The target is an ASCH domain-containing protein from Micrococcales: MTEQPVIPDGTQDTRIADFWDAARGHLGWGKLDPVMGETVDGAVAPPAWSFGADPVTADALLELVLAGRKTATSTALAELTAADAPLPRVGDVSIVLDSHGDPRALLRTTAVEVVPFDAVDAEHAAAEGEGDLAAWRSEHEAVWRRSLGDAAFSPTTDVVTERFELVYPTTGAAPAVD

The starting design is a 67-residue minibinder: SLKEDFEEAKRLIDKLLEKNLISYKIYKKLIKMAERIFEGGDEKKIRKRIDFLKYYLKMVAFREYAP

This is the structural model for those sequences.
């Protein structure tokens, strides 16, 4: 029996495309852009992703974003390097999915820094929307010790801090879902 | 180089399909977009298109690794 990831063939792709079209229409972006870093004709929506490692966390963090309480996120640099993934760039847009794979938020990256773990400050921790700096440190140390290995994590481990703004929906415009 | 980056992007599209990380429908869209990358615009615009495509594909691959 071949075990393959289930890839939504038409339903999720269509929902993401419709969300992207609606966001562009609402913002007046029309045919002009995604285009400050233009794709050929804007046919492909921005990358879509979800927060956290599980459905409950994904929905909880997304709700913080939609409420305007979460405006930052963190990734260990080693996680990006291991995946051959680039740093996020200021000005990039992306789509956040809920635990059902439905697009719910369009974000624009407004700041990116790489700092040691022990240099992450209370302002960033507050912007992540989940508690104070001590809570942030306790949670992220635990997560990264598990994902990177105890030997690879230290207080000087490089952390990519990213700030973002919710571009769509705007206040009170969140799409109605089932 | 520009050409090397473009060829890397095309390989990434194929790799994502082989790993079932994108649907065949999305694969066809990406291939069609890649075939149009050199249509119109100056070399600066073409570089931006290729850079965006590479970035997009790597972010798709990353999220499938970061559950």
């Amino acid at each position: 029996m071949t075990e393959q990831p289930v890839i939504p063939d038409g339903t999720q792709d269509t929902r993401i495309a419709d969300f992207w079209d609606a966001a562009r229409g609402h913002l007046g972006w029309g045919k002009l852009d995604p285009v400050m870093g233009e794709t050929v004709d804007g046919a492909v929506a921005p990358p879509a992703w979800s927060f956290g490692a599980d459905p409950v966390t994904a929905d909880a963090l997304l709700e913080l974003v939609l409420a305007g309480r979460k405006t930052a996120t963190s990734t260990a640099l080693a996680e990006l390097t291991a995946a051959d993934a680039p740093l996020p760039r200021v000005g990039d847009v992306s789509i956040v999915l809920d635990s059902h794979g439905d697009p719910r938020a369009l974000l624009r990256t407004t700041a990116v820094e790489v700092v040691p773990f022990d240099a992450v400050d209370a302002e960033h921790a507050a912007a992540e929307g989940e508690g104070d700096l001590a809570a942030w440190r306790s949670e992220h140390e635990a997560v990264w010790r598990r994902s990177l290995g105890d030997a690879a994590f230290s207080p000087t481990t490089d952390v990519v801090t990213e700030r973002f703004e919710l571009v769509y929906p705007t206040t009170g415009a969140a799409p109605a879902v089932d | 180089s520009l050409k090397e980056d473009f060829e890397e992007a095309k390989r990434l599209i194929d790799k994502l399909l082989e790993k079932n990380l994108i649907s065949y429908k999305i694969y066809k869209k990406l291939i069609k977009m890649a075939e149009r990358i050199f249509e119109g615009g100056d070399e600066k615009k073409i570089r931006k298109r290729i850079d965006f495509l590479k970035y997009y594909l790597k972010m798709v691959a990353f999220r499938e690794y970061a559950p």

The site combines nonpolar patches with acidic residues. The binder's second helix lies against target D13, V40 and V44. Its third helix covers target P46, P47 and P86 and reaches D92, and the loop that follows meets target L80, A83 and A85. All structures and binding outcomes described here are computed, and none was measured in an experiment.

## Step 1: I37V + F62I

What happens when I37V + F62I shrinks two nonpolar side chains?

The variant is predicted to bind more weakly than the starting design. Binder I37 has no lasting target contact, whereas F62 rests on target L80, A83 and A85. Losing that ring is a plausible cause, but the changes come together, and the variant has no reliable bound structure to inspect. Neither is kept.

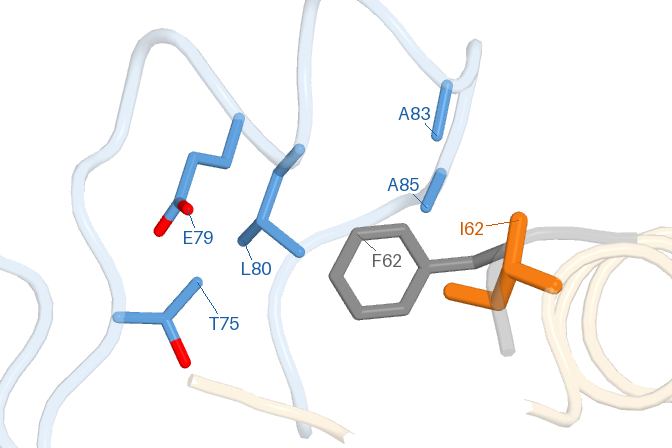
Binder change F62I, with the old side chain in gray, the new one in orange, and target residues including L80, A83 and A85 in blue. Here and below, any dashes link polar atoms that lie close in one sampled model; the text follows the consensus of the predictions, so the two can differ.

## Step 2: K58H + R63F

How does the design respond when K58H + R63F replaces two basic side chains with rings?

It is predicted to bind more weakly, so the starting design stays. Binder K58 lies against target P86, while R63 only grazes target W49 and S50. The variant cannot be placed with confidence, though removing positive charge near an acidic surface may contribute.

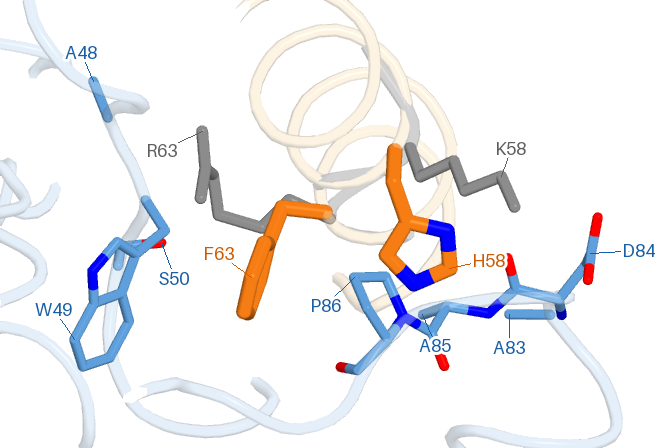
K58H + R63F laid onto the earlier design's pose, near target W49, S50, D84 and P86.

## Step 3: M33F

What does M33F do in the binder's second helix?

Predicted binding weakens, and methionine is retained. Binder M33 sits against target V44, while the position of F33 is uncertain. A flexible chain may fit this surface more easily than a rigid ring.

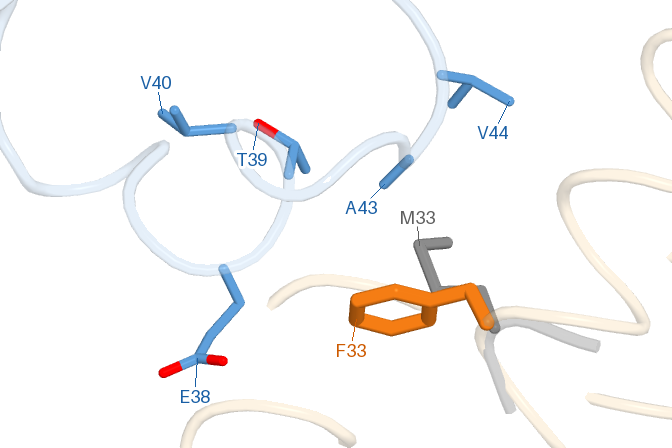
M33F beside target V40, A43 and V44.

## Step 4: Y55W + R63W

How do the two tryptophans of Y55W + R63W fare?

This pair is predicted to bind more weakly and is dropped. Binder Y55 touches target P86 and D92 and hydrogen-bonds to D92, while binder R63 makes only glancing contact. No dependable complex emerges. Tryptophan lacks tyrosine's hydroxyl and may lose that bond, but bulk at either position could also matter.

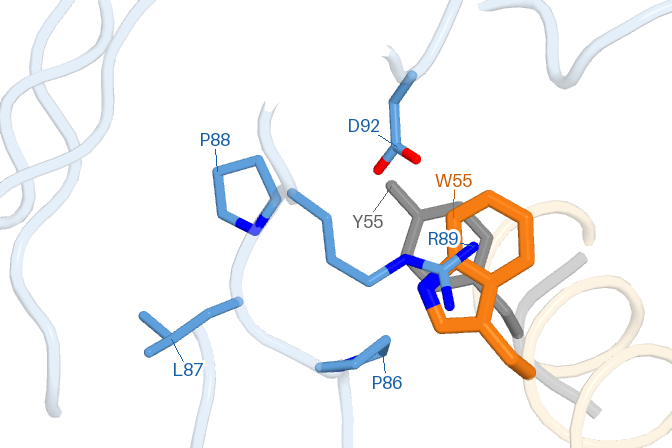
Y55W near target P86, R89 and D92.

## Step 5: R63E + P67A

What follows from R63E + P67A in the binder's tail?

Weaker binding is again predicted, and both changes are discarded. Binder R63 brushes target W49 and S50, and binder P67 has no consistent partner, so the old contacts explain little. The new ones are unresolved, although reversing a charge might be unfavorable against this acidic target.

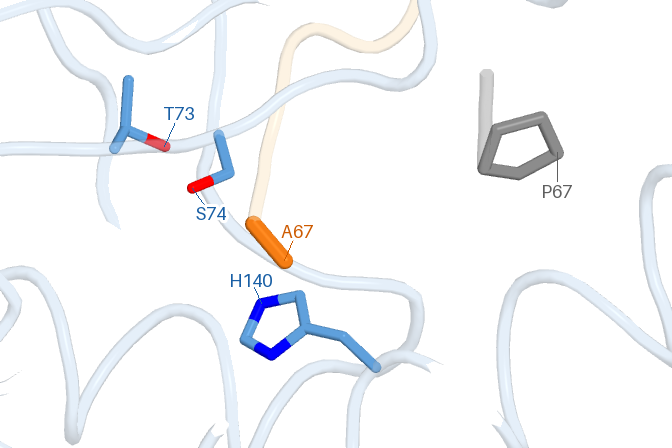
P67A laid onto the earlier design's pose, near target T73, S74 and H140.

## Step 6: K25A + F62L

Which way does K25A + F62L move binding?

The variant is predicted to bind more weakly, leaving the starting design in place. Binder K25 scarcely reaches target T14, while F62 covers target L80, A83 and A85. Leucine may cover that patch less well than a ring, but the bound arrangement is unclear and K25A cannot be excluded.

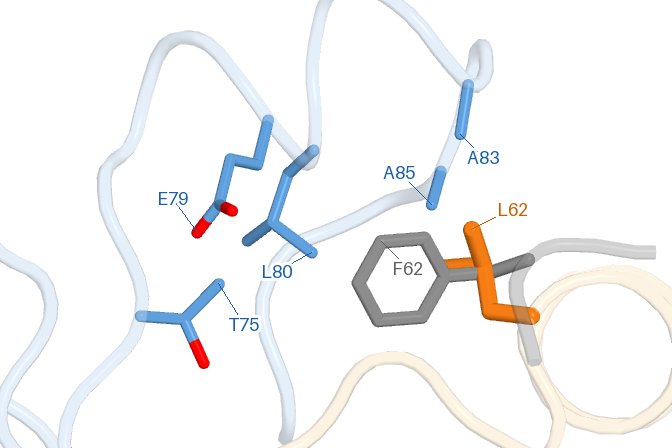
F62L beside target L80, A83 and A85.

## Step 7: I22L

What is the effect of I22L, which swaps one isomer for another?

The design is predicted to bind more weakly, so isoleucine stays. Binder I22 sits in a loop without a stable target contact, and the variant yields no trustworthy placement. The contacts do not explain this result.

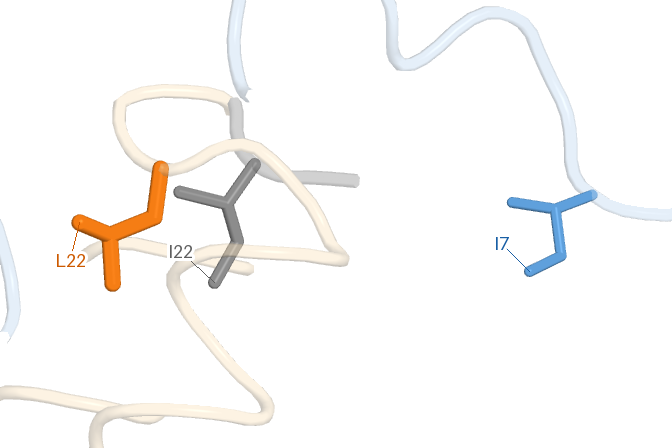
I22L with target I7.

## Step 8: Y65L

How does Y65L, in the binder's tail, compare with the starting design?

Predicted binding is about the same, and the change is not adopted. Neither tyrosine nor leucine holds a steady contact with the target, which is consistent with a neutral result.

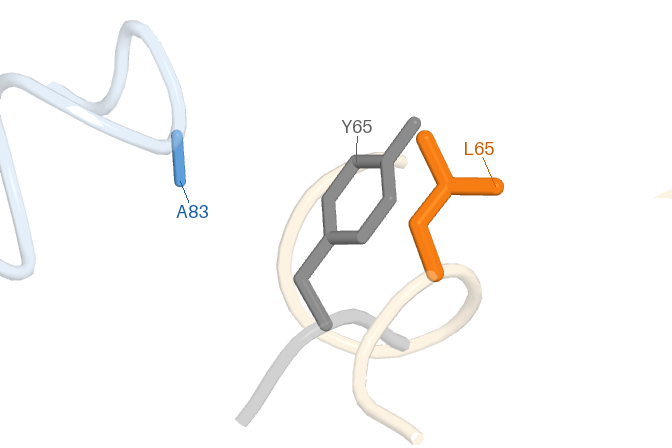
Y65L with target A83.

## Step 9: L30F + R63V

What comes of L30F + R63V, which enlarges one side chain and shortens another?

The result is predicted to bind more weakly and is set aside. Binder L30, in the second helix, meets target V44, and binder R63 skims target W49 and S50. A ring might crowd V44, but the new contacts are uncertain and the loss of arginine could matter too.

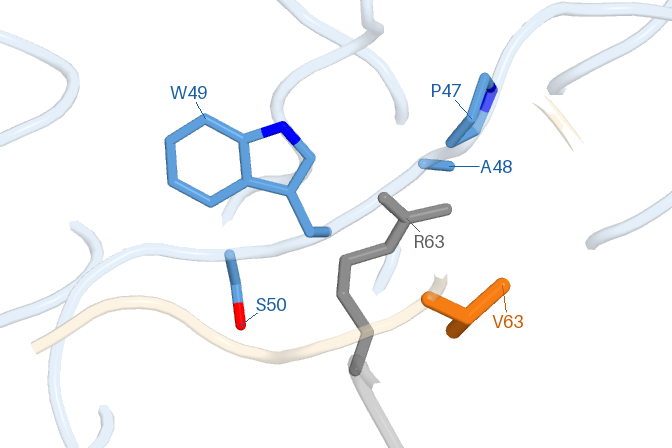
R63V near target P47, A48, W49 and S50.

## Step 10: I26E + F62L

Where does I26E + F62L leave the design?

It is predicted to bind more weakly, so the starting sequence remains the best design so far. Binder I26 lies against target D13, which could repel a glutamate. F62L again removes the ring from target L80, A83 and A85. Either change may be responsible, and no convincing bound structure is available.

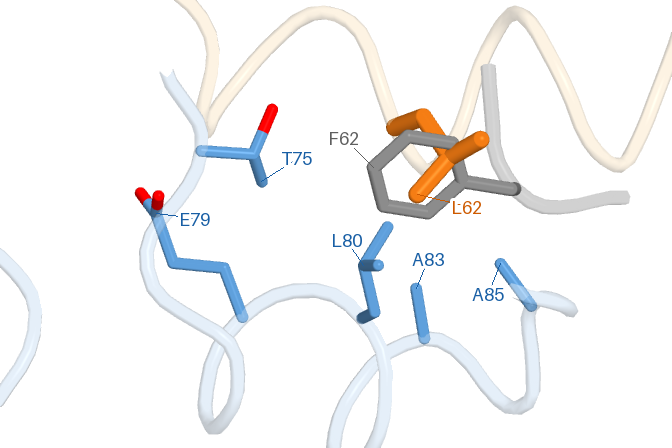
F62L among target T75, E79, L80, A83 and A85.

## Step 11: M59R + F62Y

What happens when M59R + F62Y adds a charge and a hydroxyl?

The variant is predicted to bind more tightly and becomes the best design so far. Binder M59, in the third helix, touches target P47 and P86. Its replacement, R59, keeps the P47 contact, forms a salt bridge with target D92 and hydrogen-bonds to the backbone of target V93. Arginine plausibly suits this spot by combining a nonpolar stem with a charged tip.

Binder Y62 still covers target L80, A83 and A85. The binder also shifts, bringing its F52 onto target M36 and letting its Y55 bond to the backbone of target L87. Neither change can be credited alone.

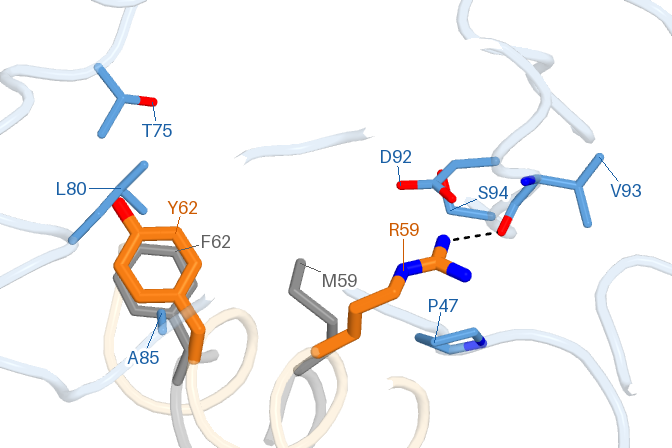
M59R + F62Y with target P47, L80, A85, D92 and V93.

## Step 12: L30V + F52W

How does L30V + F52W affect the design carrying R59 and Y62?

The combination is predicted to bind more weakly and is not kept. Binder V30 still reaches target V44, but W52 touches only target M36, where F52 meets both V35 and M36. The binder moves, and its R59 loses the salt bridge to target D92. New bridges, from binder R36 to target E38 and binder R49 to target D33, apparently do not make up for the altered fit.

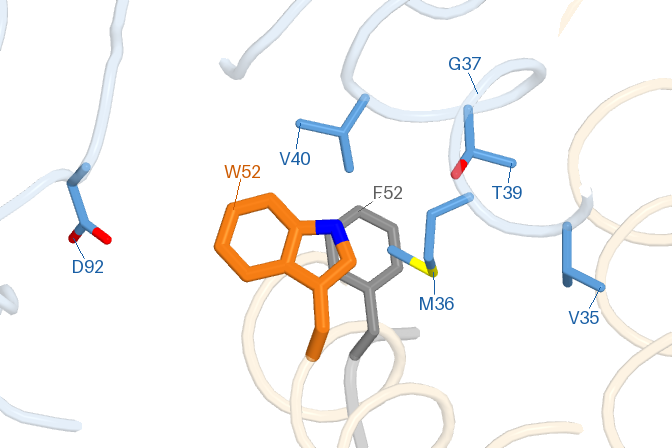
F52W near target V35, M36 and D92.

## Step 13: F52Y

What difference does the hydroxyl of F52Y make?

Predicted binding is essentially unchanged, and F52 stays. Tyrosine gives up close contact with target V35 and M36 and only brushes M36 and R89. Binder M33 and R49 settle against target M36, which may offset the loss.

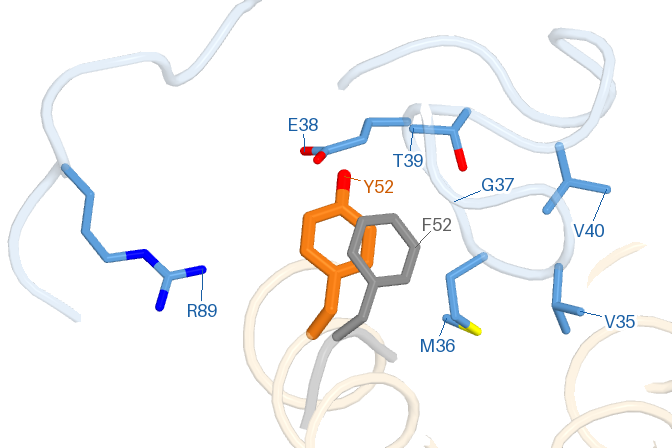
F52Y near target V35, M36 and R89.

## Step 14: K58I

What does K58I do in the binder's third helix?

This variant is predicted to bind far more weakly, so lysine is retained. In the best design so far, binder K58 rests on target P86 and forms a salt bridge with target D84. Isoleucine cannot form that bridge, and the variant has no reliable placement. Lysine's reach and charge probably both help, which also fits the result with K58H in step 2.

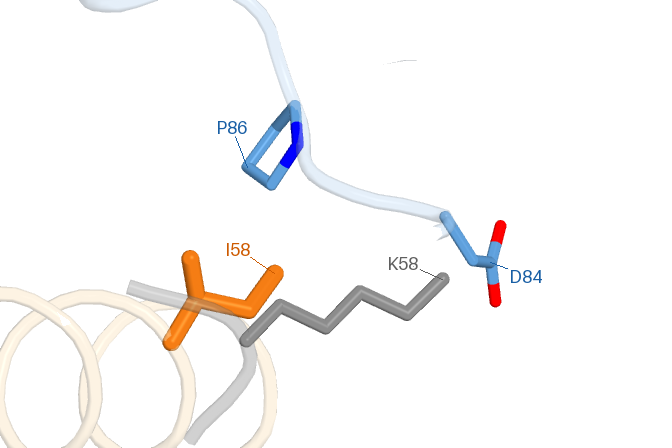
K58I laid onto the earlier design's pose, beside target D84 and P86.

## Step 15: N20H + P67R

How does the design fare with N20H + P67R, in two separate loops?

It is predicted to bind more tightly, and both changes carry forward. Binder N20 has no regular partner, whereas H20 meets target V6. Binder P67 by now rests on target A53. R67 instead lies against target L61, hydrogen-bonds through its backbone to target K70, and forms salt bridges with target E130 and E139. Binder Y65 also gains contact with target W49. Pairing arginine with the glutamates is a likely benefit, though its share is not isolated.

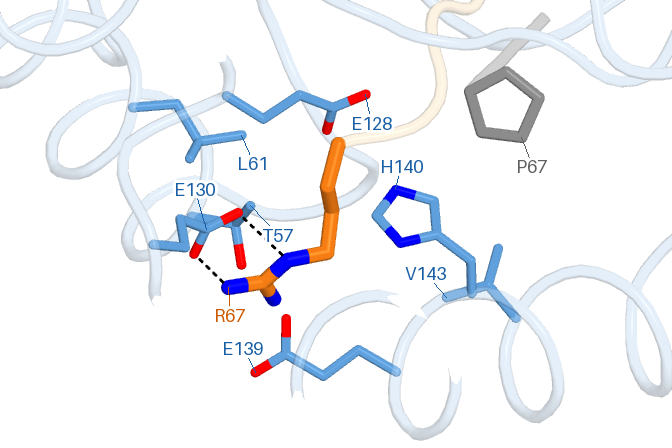
P67R, with the old binder laid onto the new pose, near target L61, E130 and E139.

## Step 16: Y65H

What results when Y65H puts a smaller ring in the tail?

Tighter binding is predicted, and histidine is kept. Binder H65 preserves the contact with target W49 and adds backbone-to-backbone hydrogen bonds with target S50 and G52. The smaller ring may let the tail's main chain settle closer. Elsewhere, binder M33, I37 and R49 gain contact with target M36, while binder R59 loses its links to target D92 and V93. That salt bridge therefore seems dispensable here.

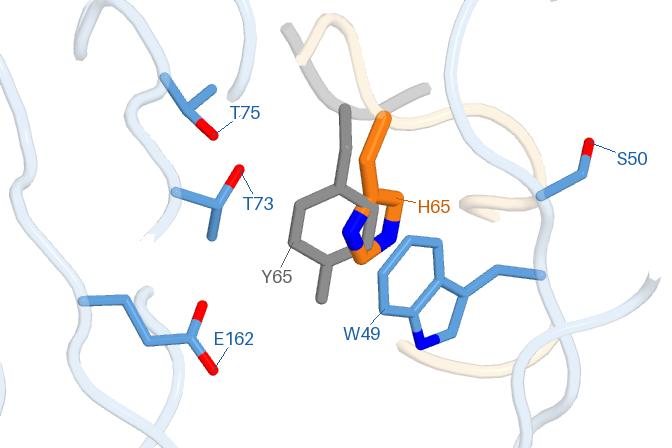
Y65H near target W49, S50 and T73.

## Step 17: S23D

What is the consequence of S23D, just before the binder's second helix?

The variant is predicted to bind far more weakly, and serine stays. Binder S23 hydrogen-bonds to target D13 through both backbone and side chain. D23 instead presses against target D13 and T14 and bonds to the backbone of target A17. The binder shifts, separating its I26 from target D13 and its I37 from target M36. Binder R59 regains the bridge to target D92 but loses a bond to the backbone of target P86. Repulsion between binder D23 and target D13 is a plausible cause.

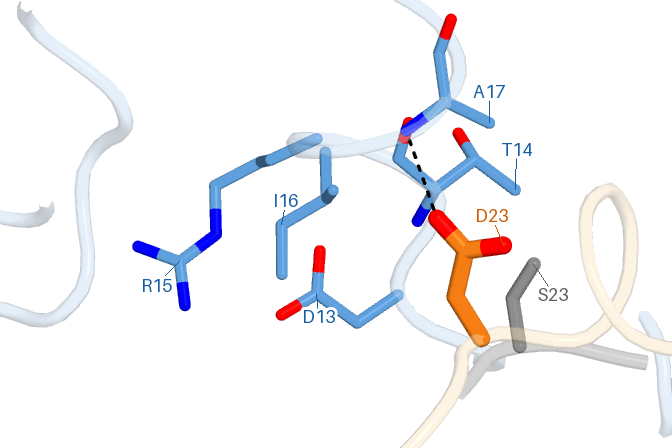
S23D, with the old binder laid onto the new pose, near target D13, T14 and A17.

## The resulting design

The best design overall comes from step 16 and carries N20H + M59R + F62Y + Y65H + P67R. It is predicted to bind far more tightly than the start, with a confidently modelled interface.

Its sequence is: SLKEDFEEAKRLIDKLLEKHLISYKIYKKLIKMAERIFEGGDEKKIRKRIDFLKYYLKRVAYREHAR

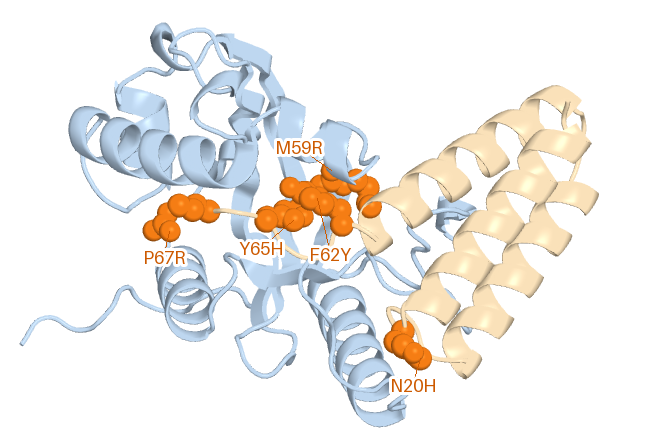
The whole final complex, with the target in pale blue, the binder in pale orange, and side chains that differ from the start as orange spheres.

The predictions favor a nonpolar center, with binder L30, M33 and Y56 on target V44 and binder M33 and I37 on target M36. Beside it, they favor tyrosine at binder position 55 to bond with target D92, long basic side chains at 58 and 59 along target P86, and an aromatic ring at 62 over target L80, A83 and A85. At the edges, the favored binder has a small, neutral hydrogen-bonding residue at 23 facing target D13, histidine at 65 against target W49, and arginine at 67 reaching target E130 and E139. The preferences at 30, 37, 55, 59, 62 and 67 rest on paired changes, and that at 56 on contacts alone.

The predictions argue most strongly against aspartate at binder position 23 and isoleucine at 58. They also disfavor phenylalanine at 33, leucine at 22 and, less certainly, glutamate at 26, tryptophan at 52 or 55, and loss of the ring at 62 or the arginine at 63.